# Tuning an antibody Fv against a ferric uptake regulator

The starting design is an antibody Fv modelled against the ferric uptake regulation protein of Staphylococcus epidermidis. All structures and binding effects here come from computation, not experiment.

Target: MNTNDAIKVLKENGLKYTDKRKDMLDIFVKEDKYLNAKHIQQQMDKDYPGISFDTVYRNLHLFKDLGIIESTELDGEMKFRIACTNHHHHHFICENCGETKVIDFCPIEKIKSQLPNVNIHTHKLEVYGICEECQRKAN

Starting design: VH: QVQLVQSGAEVKKPGASVKVSCKASGYTFTVYSMNWVRQAPGQGLEWMGEINPEFDLTYYDEKFQGRVTMTRDTSISTAYMELSRLRSDDTAVYYCARMETNSPINELYWGQGTTVTVSS VL: DIQMTQSPSFLSASVGDRVTITCRASQSVVILLAWYQQKPEKAPKRLIYKASNLESGVPSRFSGSGSGTEFTLTISSLQPEDFATYYCQQKLNFQYTFGQGTKLEIK

Here is the predicted structure of the unmutated complex.
């Protein structure tokens, strides 16, 4: 997702364009990796001195709720990145207890390379198995 | 395994305050917001607010604004909800919860509930 | 704040019936709505997220639909274990709002 697509999502949901929102989205699009809130606050502080963590946190969660960015726990922190083309988180799902785990990877771009000139509207990818805890209990 | 263990039942008089604790284990406490939800006898679920433990940021439902305070102690992975100026209609079971309403990940965890009874 | 209104508040039905529960928002929540099932003395379980996505492990007789301000939970053939209270919930702009609930009882 690029910045213009993200801004379109905001407008479609009745949310106003602001320079802060655009500049925050540009960080995610440019870096295209998982970033913590502190990193975003530090980058935004360059053009918006004294920007609060409350302001950053509110916008991160707004973007997450709208599917513009994705989040996961990495290295003991909540981190965020720009969503892939179809906005889907992929999951491992334990068949025994229903526990889910995020798969921090979206394969759609690889799949598109195998399907030239096809208009892909959606996809589903879930991984099923037995989680570590359920395997321990079975032993 | 994620667990949320709450403090025990409380009986309070009108005008008093109550502070409910919620001890988290099995996950990195600071990474996920903690929500507080209550349910009065025979009534529906009522969201009270959430706290982000990393940045100590709180968001309260307008109904409770001015009476509720949510805090945390990250050193013991514990969240707190304090409700002041109690009334008889505050009688309810109070839950802490880790909720993800819009996430495709089903990581919904609830505490066992804390019964608060407000009576003269 | 966004208000969520469920209809009906109470529903009496028989095993095998098709039931429909409606949730209406006071303003658009797009598709950012979940459905929960709560049985007596139990914590709620999420059945559906983002209006129409069925949770893994939830029976296919459950389905969700809608967008904007009007959403529907449907149970196509009611089973004995489906008698519970059902809640819709939205989350937009740090406001979590539950509907008042729909109690589904055996006729």
């Amino acid at each position: 997702m690029n910045t213009n697509d993200a801004i379109k999502v905001l407008k479609e949901n009745g949310l106003k364009y602001t320079d802060k929102r655009k500049d925050m989205l540009d960080i995610f699009v440019k870096e295209d990796k998982y970033l913590n809130a502190k990193h975003i606050q530090q980058q935004m502080d360059k053009d918006y001195p004294g920007i609060s963590f409350d302001t950053v946190y509110r916008n991160l969660h707004l973007f997450k709720d709208l599917g513009i960015i994705e989040s996961t726990e990495l290295d003991g922190e909540m981190k965020f990145r720009i969503a892939c083309t179809n906005h889907h988180h992929h999951h491992f799902i334990c068949e025994n207890c229903g526990e889910t785990k995020v798969i921090d990877f979206c394969p759609i771009e690889k799949i598109k390379s195998q399907l030239p000139n096809v208009n892909i509207h959606t996809h589903k990818l879930e991984v099923y198995g037995i989680c570590e805890e359920c395997q321990r209990k079975a032993n | 395994q994620v667990q949320l263990v709450q403090s025990g039942a409380e009986v309070k008089k009108p005008g008093a305050s109550v502070k409910v604790s919620c001890k988290a284990s099995g996950y990195t406490f600071t990474v996920y917001s903690m929500n507080w939800v209550r349910q009065a006898p025979g009534q529906g679920l009522e969201w009270m607010g959430e706290i982000n433990p990393e940045f100590d940021l709180t968001y309260y439902d307008e109904k409770f604004q001015g009476r509720v305070t949510m805090t945390r102690d990250t050193s013991i992975s514990t969240a707190y909800m304090e409700l002041s100026r109690l009334r008889s209609d505050d009688t309810a079971v109070y839950y802490c919860a880790r909720m993800e309403t819009n996430s495709p990940i089903n990581e919904l965890y609830w505490g066992q509930g804390t019964t608060v009874t407000v009576s003269s | 704040d966004i208000q969520m209104t469920q209809s009906p508040s109470f529903l009496s039905a028989s095993v095998g019936d098709r039931v429909t529960i409606t949730c209406r928002a006071s303003q658009s929540v797009v598709i950012l709505l979940a459905w929960y099932q709560q049985k007596p003395e139990k914590a709620p379980k999420r059945l559906i997220y983002k209006a129409s996505n069925l949770e893994s492990g939830v029976p296919s007789r459950f389905s969700g639909s809608g967008s904007g301000t009007e959403f529907t939970l449907t149970i196509s053939s009611l089973q004995p274990e489906d008698f519970a209270t059902y809640y819709c919930q939205q989350k937009l702009n740090f406001q979590y709002t539950f509907g008042q609930g729909t109690k589904l009882e055996i006729k």

Binder residues carry H: or L: for the heavy or light chain, and unprefixed residues are the target's. Numbering runs sequentially along each chain.

In CDR-H1, H:T28 and H:Y32 hydrogen-bond to E73. H:S33, H:N52, H:L57 and H:Y59 gather around Y57 on a target helix, joined by L:F94. Salt bridges link H:E100 to K64 and L:K91 to D65.

Each mutant is built on the template, the best design so far. Its mutations are kept only if predicted binding improves.

## H:T28S

With H:T28S, the modelled complex seems just as tightly bound. Serine keeps the hydrogen bond to E73 but loses contact with G76, which H:V31 picks up. Threonine's methyl group appears dispensable.

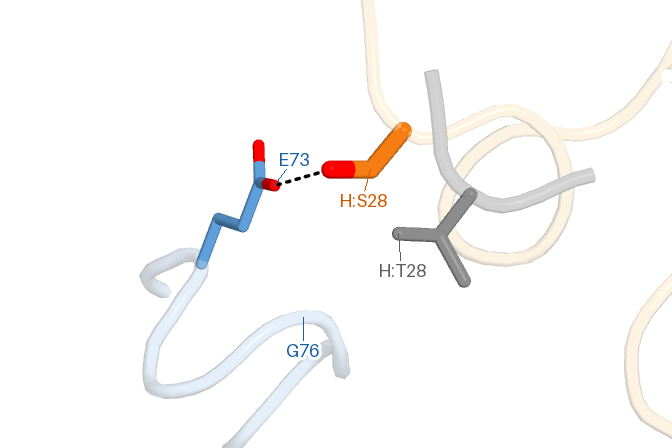
H:T28S beside E73 and G76, with the old side chain gray, the new one orange and target residues blue. Only one of the repeated predictions is pictured each time, with dashes for its possible hydrogen bonds; a bond that most other predictions lack is treated as absent in the text.

## H:E50V/H:E100D/L:N93L

Mutant H:E50V/H:E100D/L:N93L shows diminished predicted binding. The shorter H:D100 loses the K64 salt bridge, H:V50 leaves a marginal contact with Y57, and H:Y32 loses its bond to E73. L:L93 adds a backbone hydrogen bond to R58. The broken bridge is a plausible cause, though it is not tested alone.

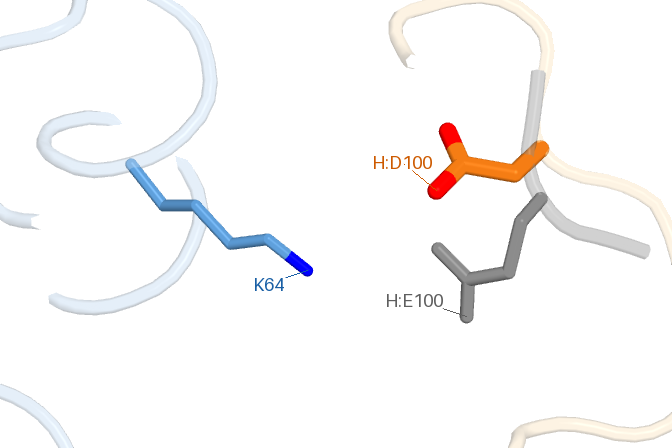
H:E100D beside target K64.

## H:S33T

Predicted binding after H:S33T is worse than the template's. Serine hydrogen-bonds to Y57, whereas threonine only grazes it. The added methyl may turn the hydroxyl away from its partner.

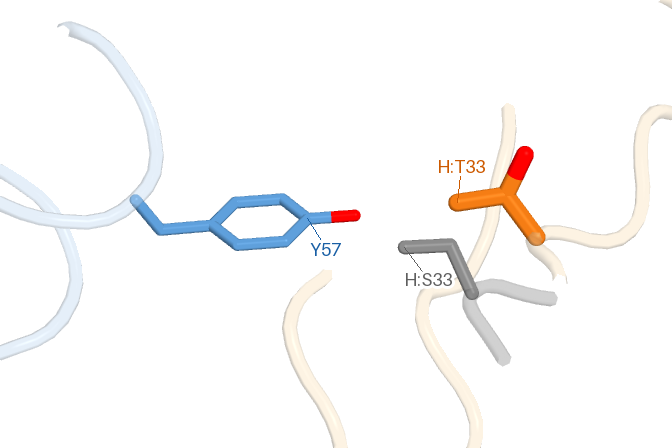
H:S33T beside target Y57.

## H:T28Y/H:Y32R/H:L57I

With H:T28Y/H:Y32R/H:L57I, the complex is predicted to be far more loosely bound. The original residues supply hydrogen bonds to E73 and packing against M78, D54 and Y57. The mutant cannot be placed reliably, so its contacts cannot explain the loss.

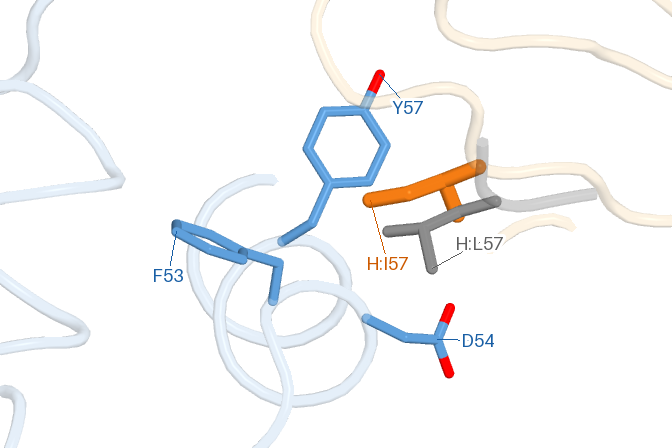
H:L57I with target F53, D54 and Y57.

## H:T28G/H:Y32R/H:Y59I

For mutant H:T28G/H:Y32R/H:Y59I, computed binding is greatly diminished. Both hydrogen-bond partners of E73 are replaced, along with the tyrosine bonded to D54, and the binding mode is again uncertain. H:Y32R is common to both large losses, making it a suspect without proving the case.

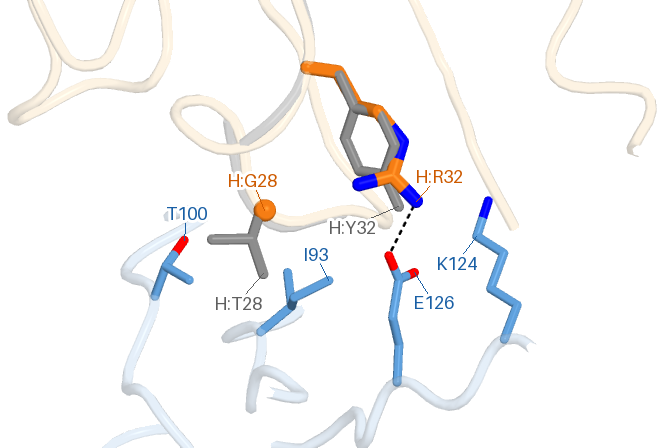
H:Y32R and H:T28G with target I93, T100, K124 and E126, the old binder overlaid on the new pose.

## L:S56W

After L:S56W, expected binding is on par with the template's. Neither residue makes lasting contact with the target, so the large ring probably has nothing to grip.

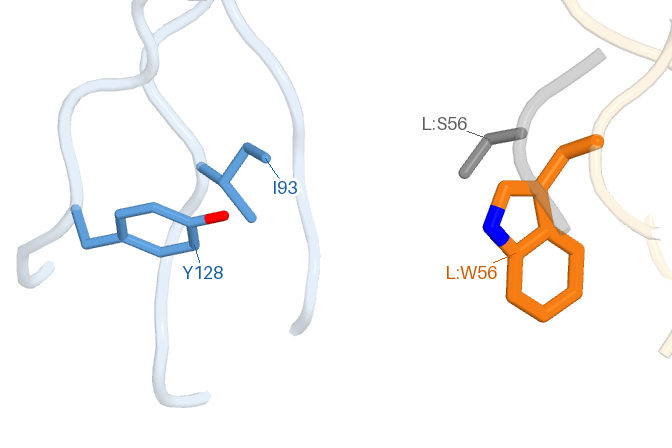
L:S56W with target I93 and Y128.

## H:Y59W/H:I105S/L:F94A

With H:Y59W/H:I105S/L:F94A, the predicted complex seems about as tight. H:W59 still hydrogen-bonds to D54, and H:S105 gives up only a faint contact with H91. L:A94 loses the ring's contacts with Y57, R58 and H61, and the K64 salt bridge disappears. The contacts do not explain why these losses are tolerated.

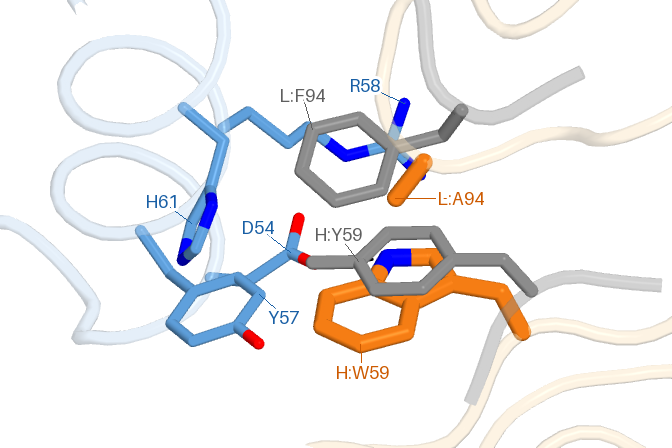
H:Y59W and L:F94A with target D54, Y57, R58 and H61.

## H:T28N

Mutant H:T28N preserves predicted binding. Asparagine trades the hydrogen bond to E73 for one to the G76 backbone, apparently an even exchange.

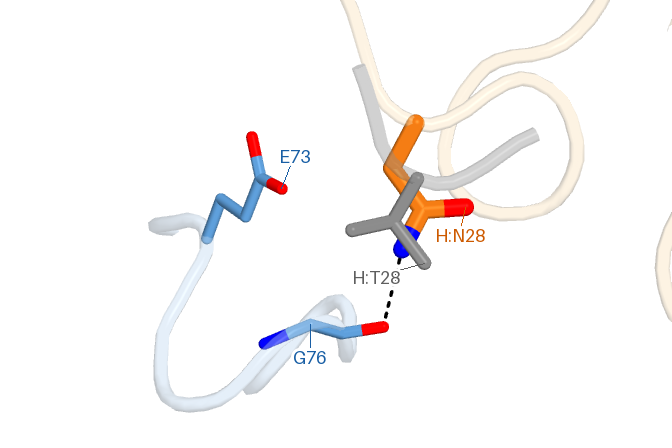
H:T28N beside target E73 and G76.

## L:F94W

Computed binding after L:F94W falls below the template's. Tryptophan rests against R58 and bonds to its backbone, but leaves Y57 and H61 as the pose shifts. The larger ring may fit poorly against this helix.

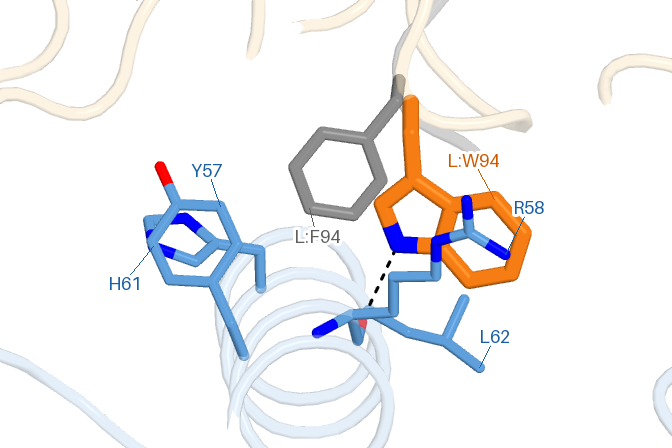
L:F94W with target Y57, R58, H61 and L62.

## H:F55Y/H:N102T/H:S103N

With H:F55Y/H:N102T/H:S103N, the modelled complex seems far more tightly bound, and this mutant becomes the template. Previously, H:N102 only brushed D65 and H:S103 had no stable partner. Now H:T102 nestles against S71, T72 and M78. H:N103 pairs backbone to backbone with S71, bonds through its backbone to T72 and touches H89. H:Y55 keeps F53 but loses A37.

An exposed strand offers backbone groups that a loop can pair with, so the new CDR-H3 grip is a likely source of the gain. No single mutation can take the credit.

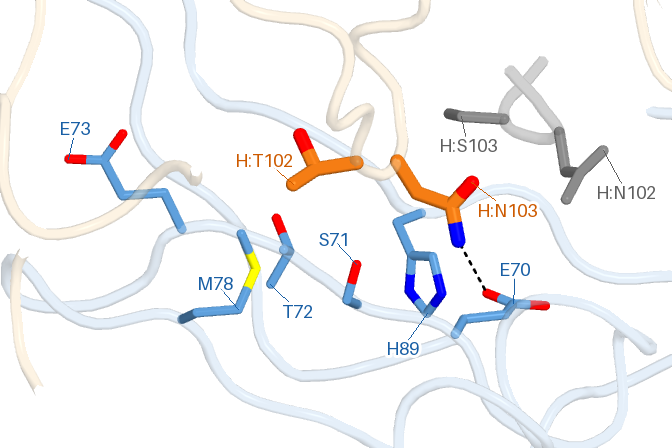
H:S103N and H:N102T with target E70 to E73, M78 and H89, the old binder overlaid on the new pose.

## L:F94W on the new template

Mutant L:F94W again has diminished predicted binding. This time tryptophan retains Y57, R58 and H61, but H:N103 loses T72 and H89. Accommodating the bulk may disturb other parts of the interface.

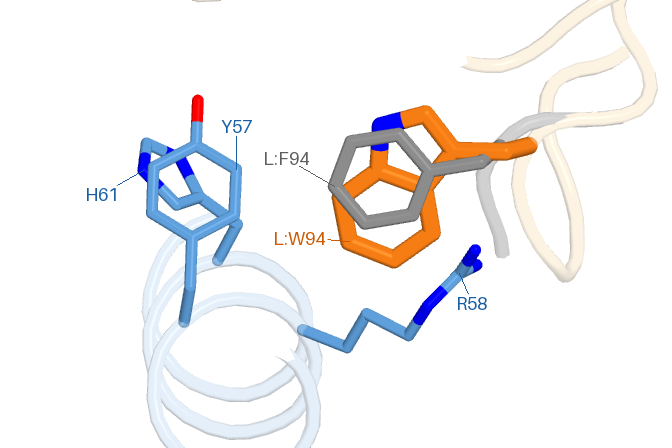
L:F94W with target Y57, R58 and H61.

## H:N52H/H:T101E/H:N103T

Binding after H:N52H/H:T101E/H:N103T is predicted to be worse than the template's. H:H52 keeps Y57 and adds H61, H:E101 adds a backbone bond to S71, and H:T103 bonds to E70. However, H:S33 and H:Y59 let go of Y57, and H:T102 leaves T72. Those losses may outweigh the additions.

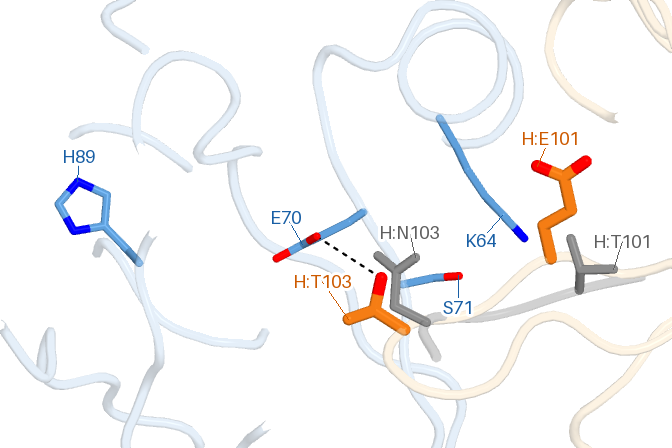
H:N103T and H:T101E with target K64, E70, S71 and H89.

## H:P104R

With H:P104R, the computed complex seems slightly tighter, and the mutation joins the template. Proline rests against H91, while arginine hydrogen-bonds to T72 and Y128 and lies along the Y128 ring. Its length and hydrogen-bond donors probably help it reach these polar groups. H:N103 also gains side-chain bonds to Y34 and T72.

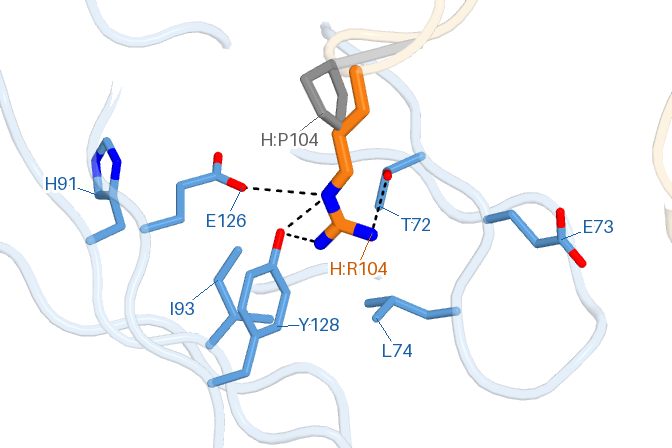
H:P104R with target residues including T72, H91, E126 and Y128.

## H:Y59N

In mutant H:Y59N, predicted binding is preserved. A hydrogen bond to R58 replaces tyrosine's bond to D54 and its packing against Y57, suggesting that the ring is not essential here.

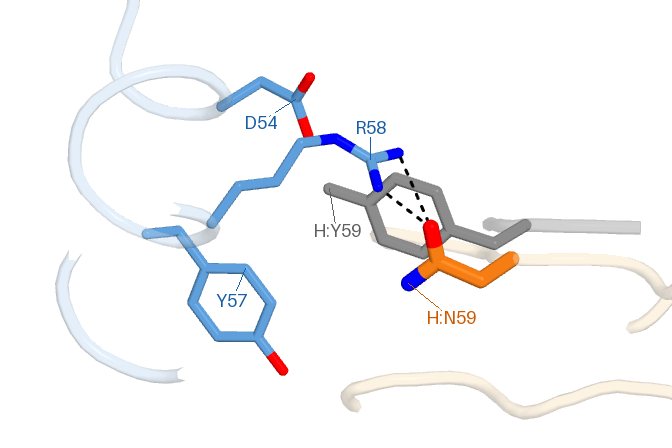
H:Y59N with target D54, Y57 and R58.

## H:V31I/H:N103K/L:F94I

Expected binding after H:V31I/H:N103K/L:F94I is weaker than the template's. H:K103 forms a salt bridge with E70 and reaches H88, H89 and H90. Meanwhile, H:I31 loses G76, L:I94 loses H61, and H:N52 no longer bonds to Y57. The cause is not isolated, but extra contacts at one position evidently do not ensure a better design.

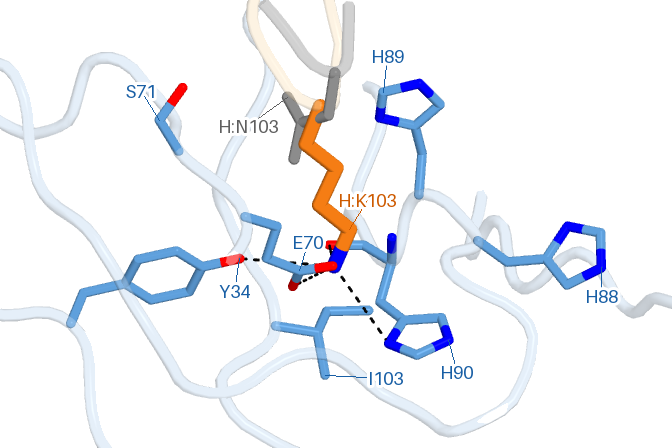
H:N103K with target residues including Y34, E70 and H88 to H90.

## L:F94Q

With L:F94Q, the complex is predicted to be slightly more tightly bound, and the template takes the mutation. Glutamine keeps Y57 and H61 but drops R58, while H:R104 loses its bond to T72. The contacts do not explain the gain, though a flexible amide may suit this partly polar surface.

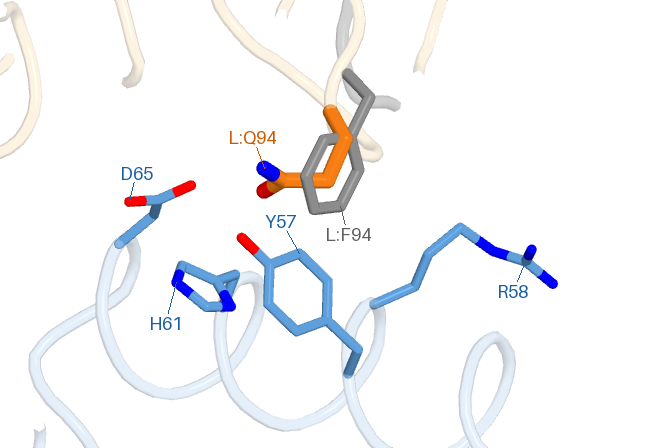
L:F94Q with target Y57, R58, H61 and D65.

## L:Q94L

Mutant L:Q94L leaves computed binding about the same, so glutamine stays. Leucine touches Y57 and H61 and regains R58. The tie suggests that moderate size matters more here than polarity.

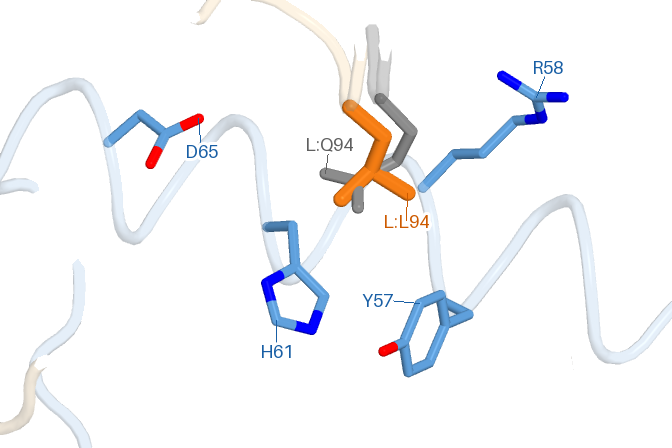
L:Q94L with target Y57, R58, H61 and D65.

## H:T28N on the updated template

Predicted binding after H:T28N is level with the template's, so threonine stays. Asparagine loses the E73 hydrogen bond and only skims E73 and G76, implying that this bond contributes little.

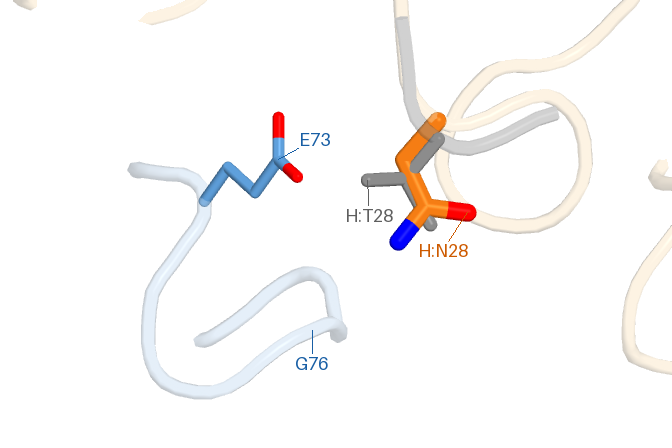
H:T28N with target E73 and G76.

## The resulting design

The best design carries H:F55Y/H:N102T/H:S103N/H:P104R/L:F94Q. Its interface is modelled with confidence, and it is predicted to bind far better than the start.

Final design: VH: QVQLVQSGAEVKKPGASVKVSCKASGYTFTVYSMNWVRQAPGQGLEWMGEINPEYDLTYYDEKFQGRVTMTRDTSISTAYMELSRLRSDDTAVYYCARMETTNRINELYWGQGTTVTVSS VL: DIQMTQSPSFLSASVGDRVTITCRASQSVVILLAWYQQKPEKAPKRLIYKASNLESGVPSRFSGSGSGTEFTLTISSLQPEDFATYYCQQKLNQQYTFGQGTKLEIK

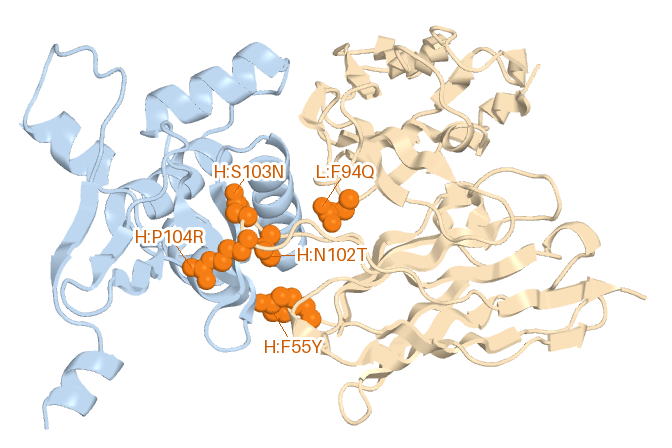
The final complex, with the target pale blue, the binder pale orange and side chains that differ from the start as orange spheres.

## What this target wants

The predictions favor a binder that holds both the Y57 helix and the strand around S71. At the strand, they favor compact H:T102 against T72 and M78, and polar H:N103 paired with the S71 backbone. These arrive together with aromatic H:Y55 beside F53. A long arginine at H:104 adds a little, although its contacts do not persist in the final model.

At the helix, the favored designs keep small, polar H:S33 and H:N52 bonded to Y57, with a medium-sized glutamine or leucine at L:94. They also retain H:V31 and aromatic H:Y32 against E73 and M78, acidic H:E100 opposite K64, and basic L:K91 opposite D65. H:28 tolerates small polar residues, and H:59 and L:56 also allow some change.

The predictions disfavor threonine at H:33, tryptophan at L:94 and the combinations containing H:Y32R. They also argue against gaining new contacts at the expense of the hydrogen bonds from H:S33 and H:N52 to Y57.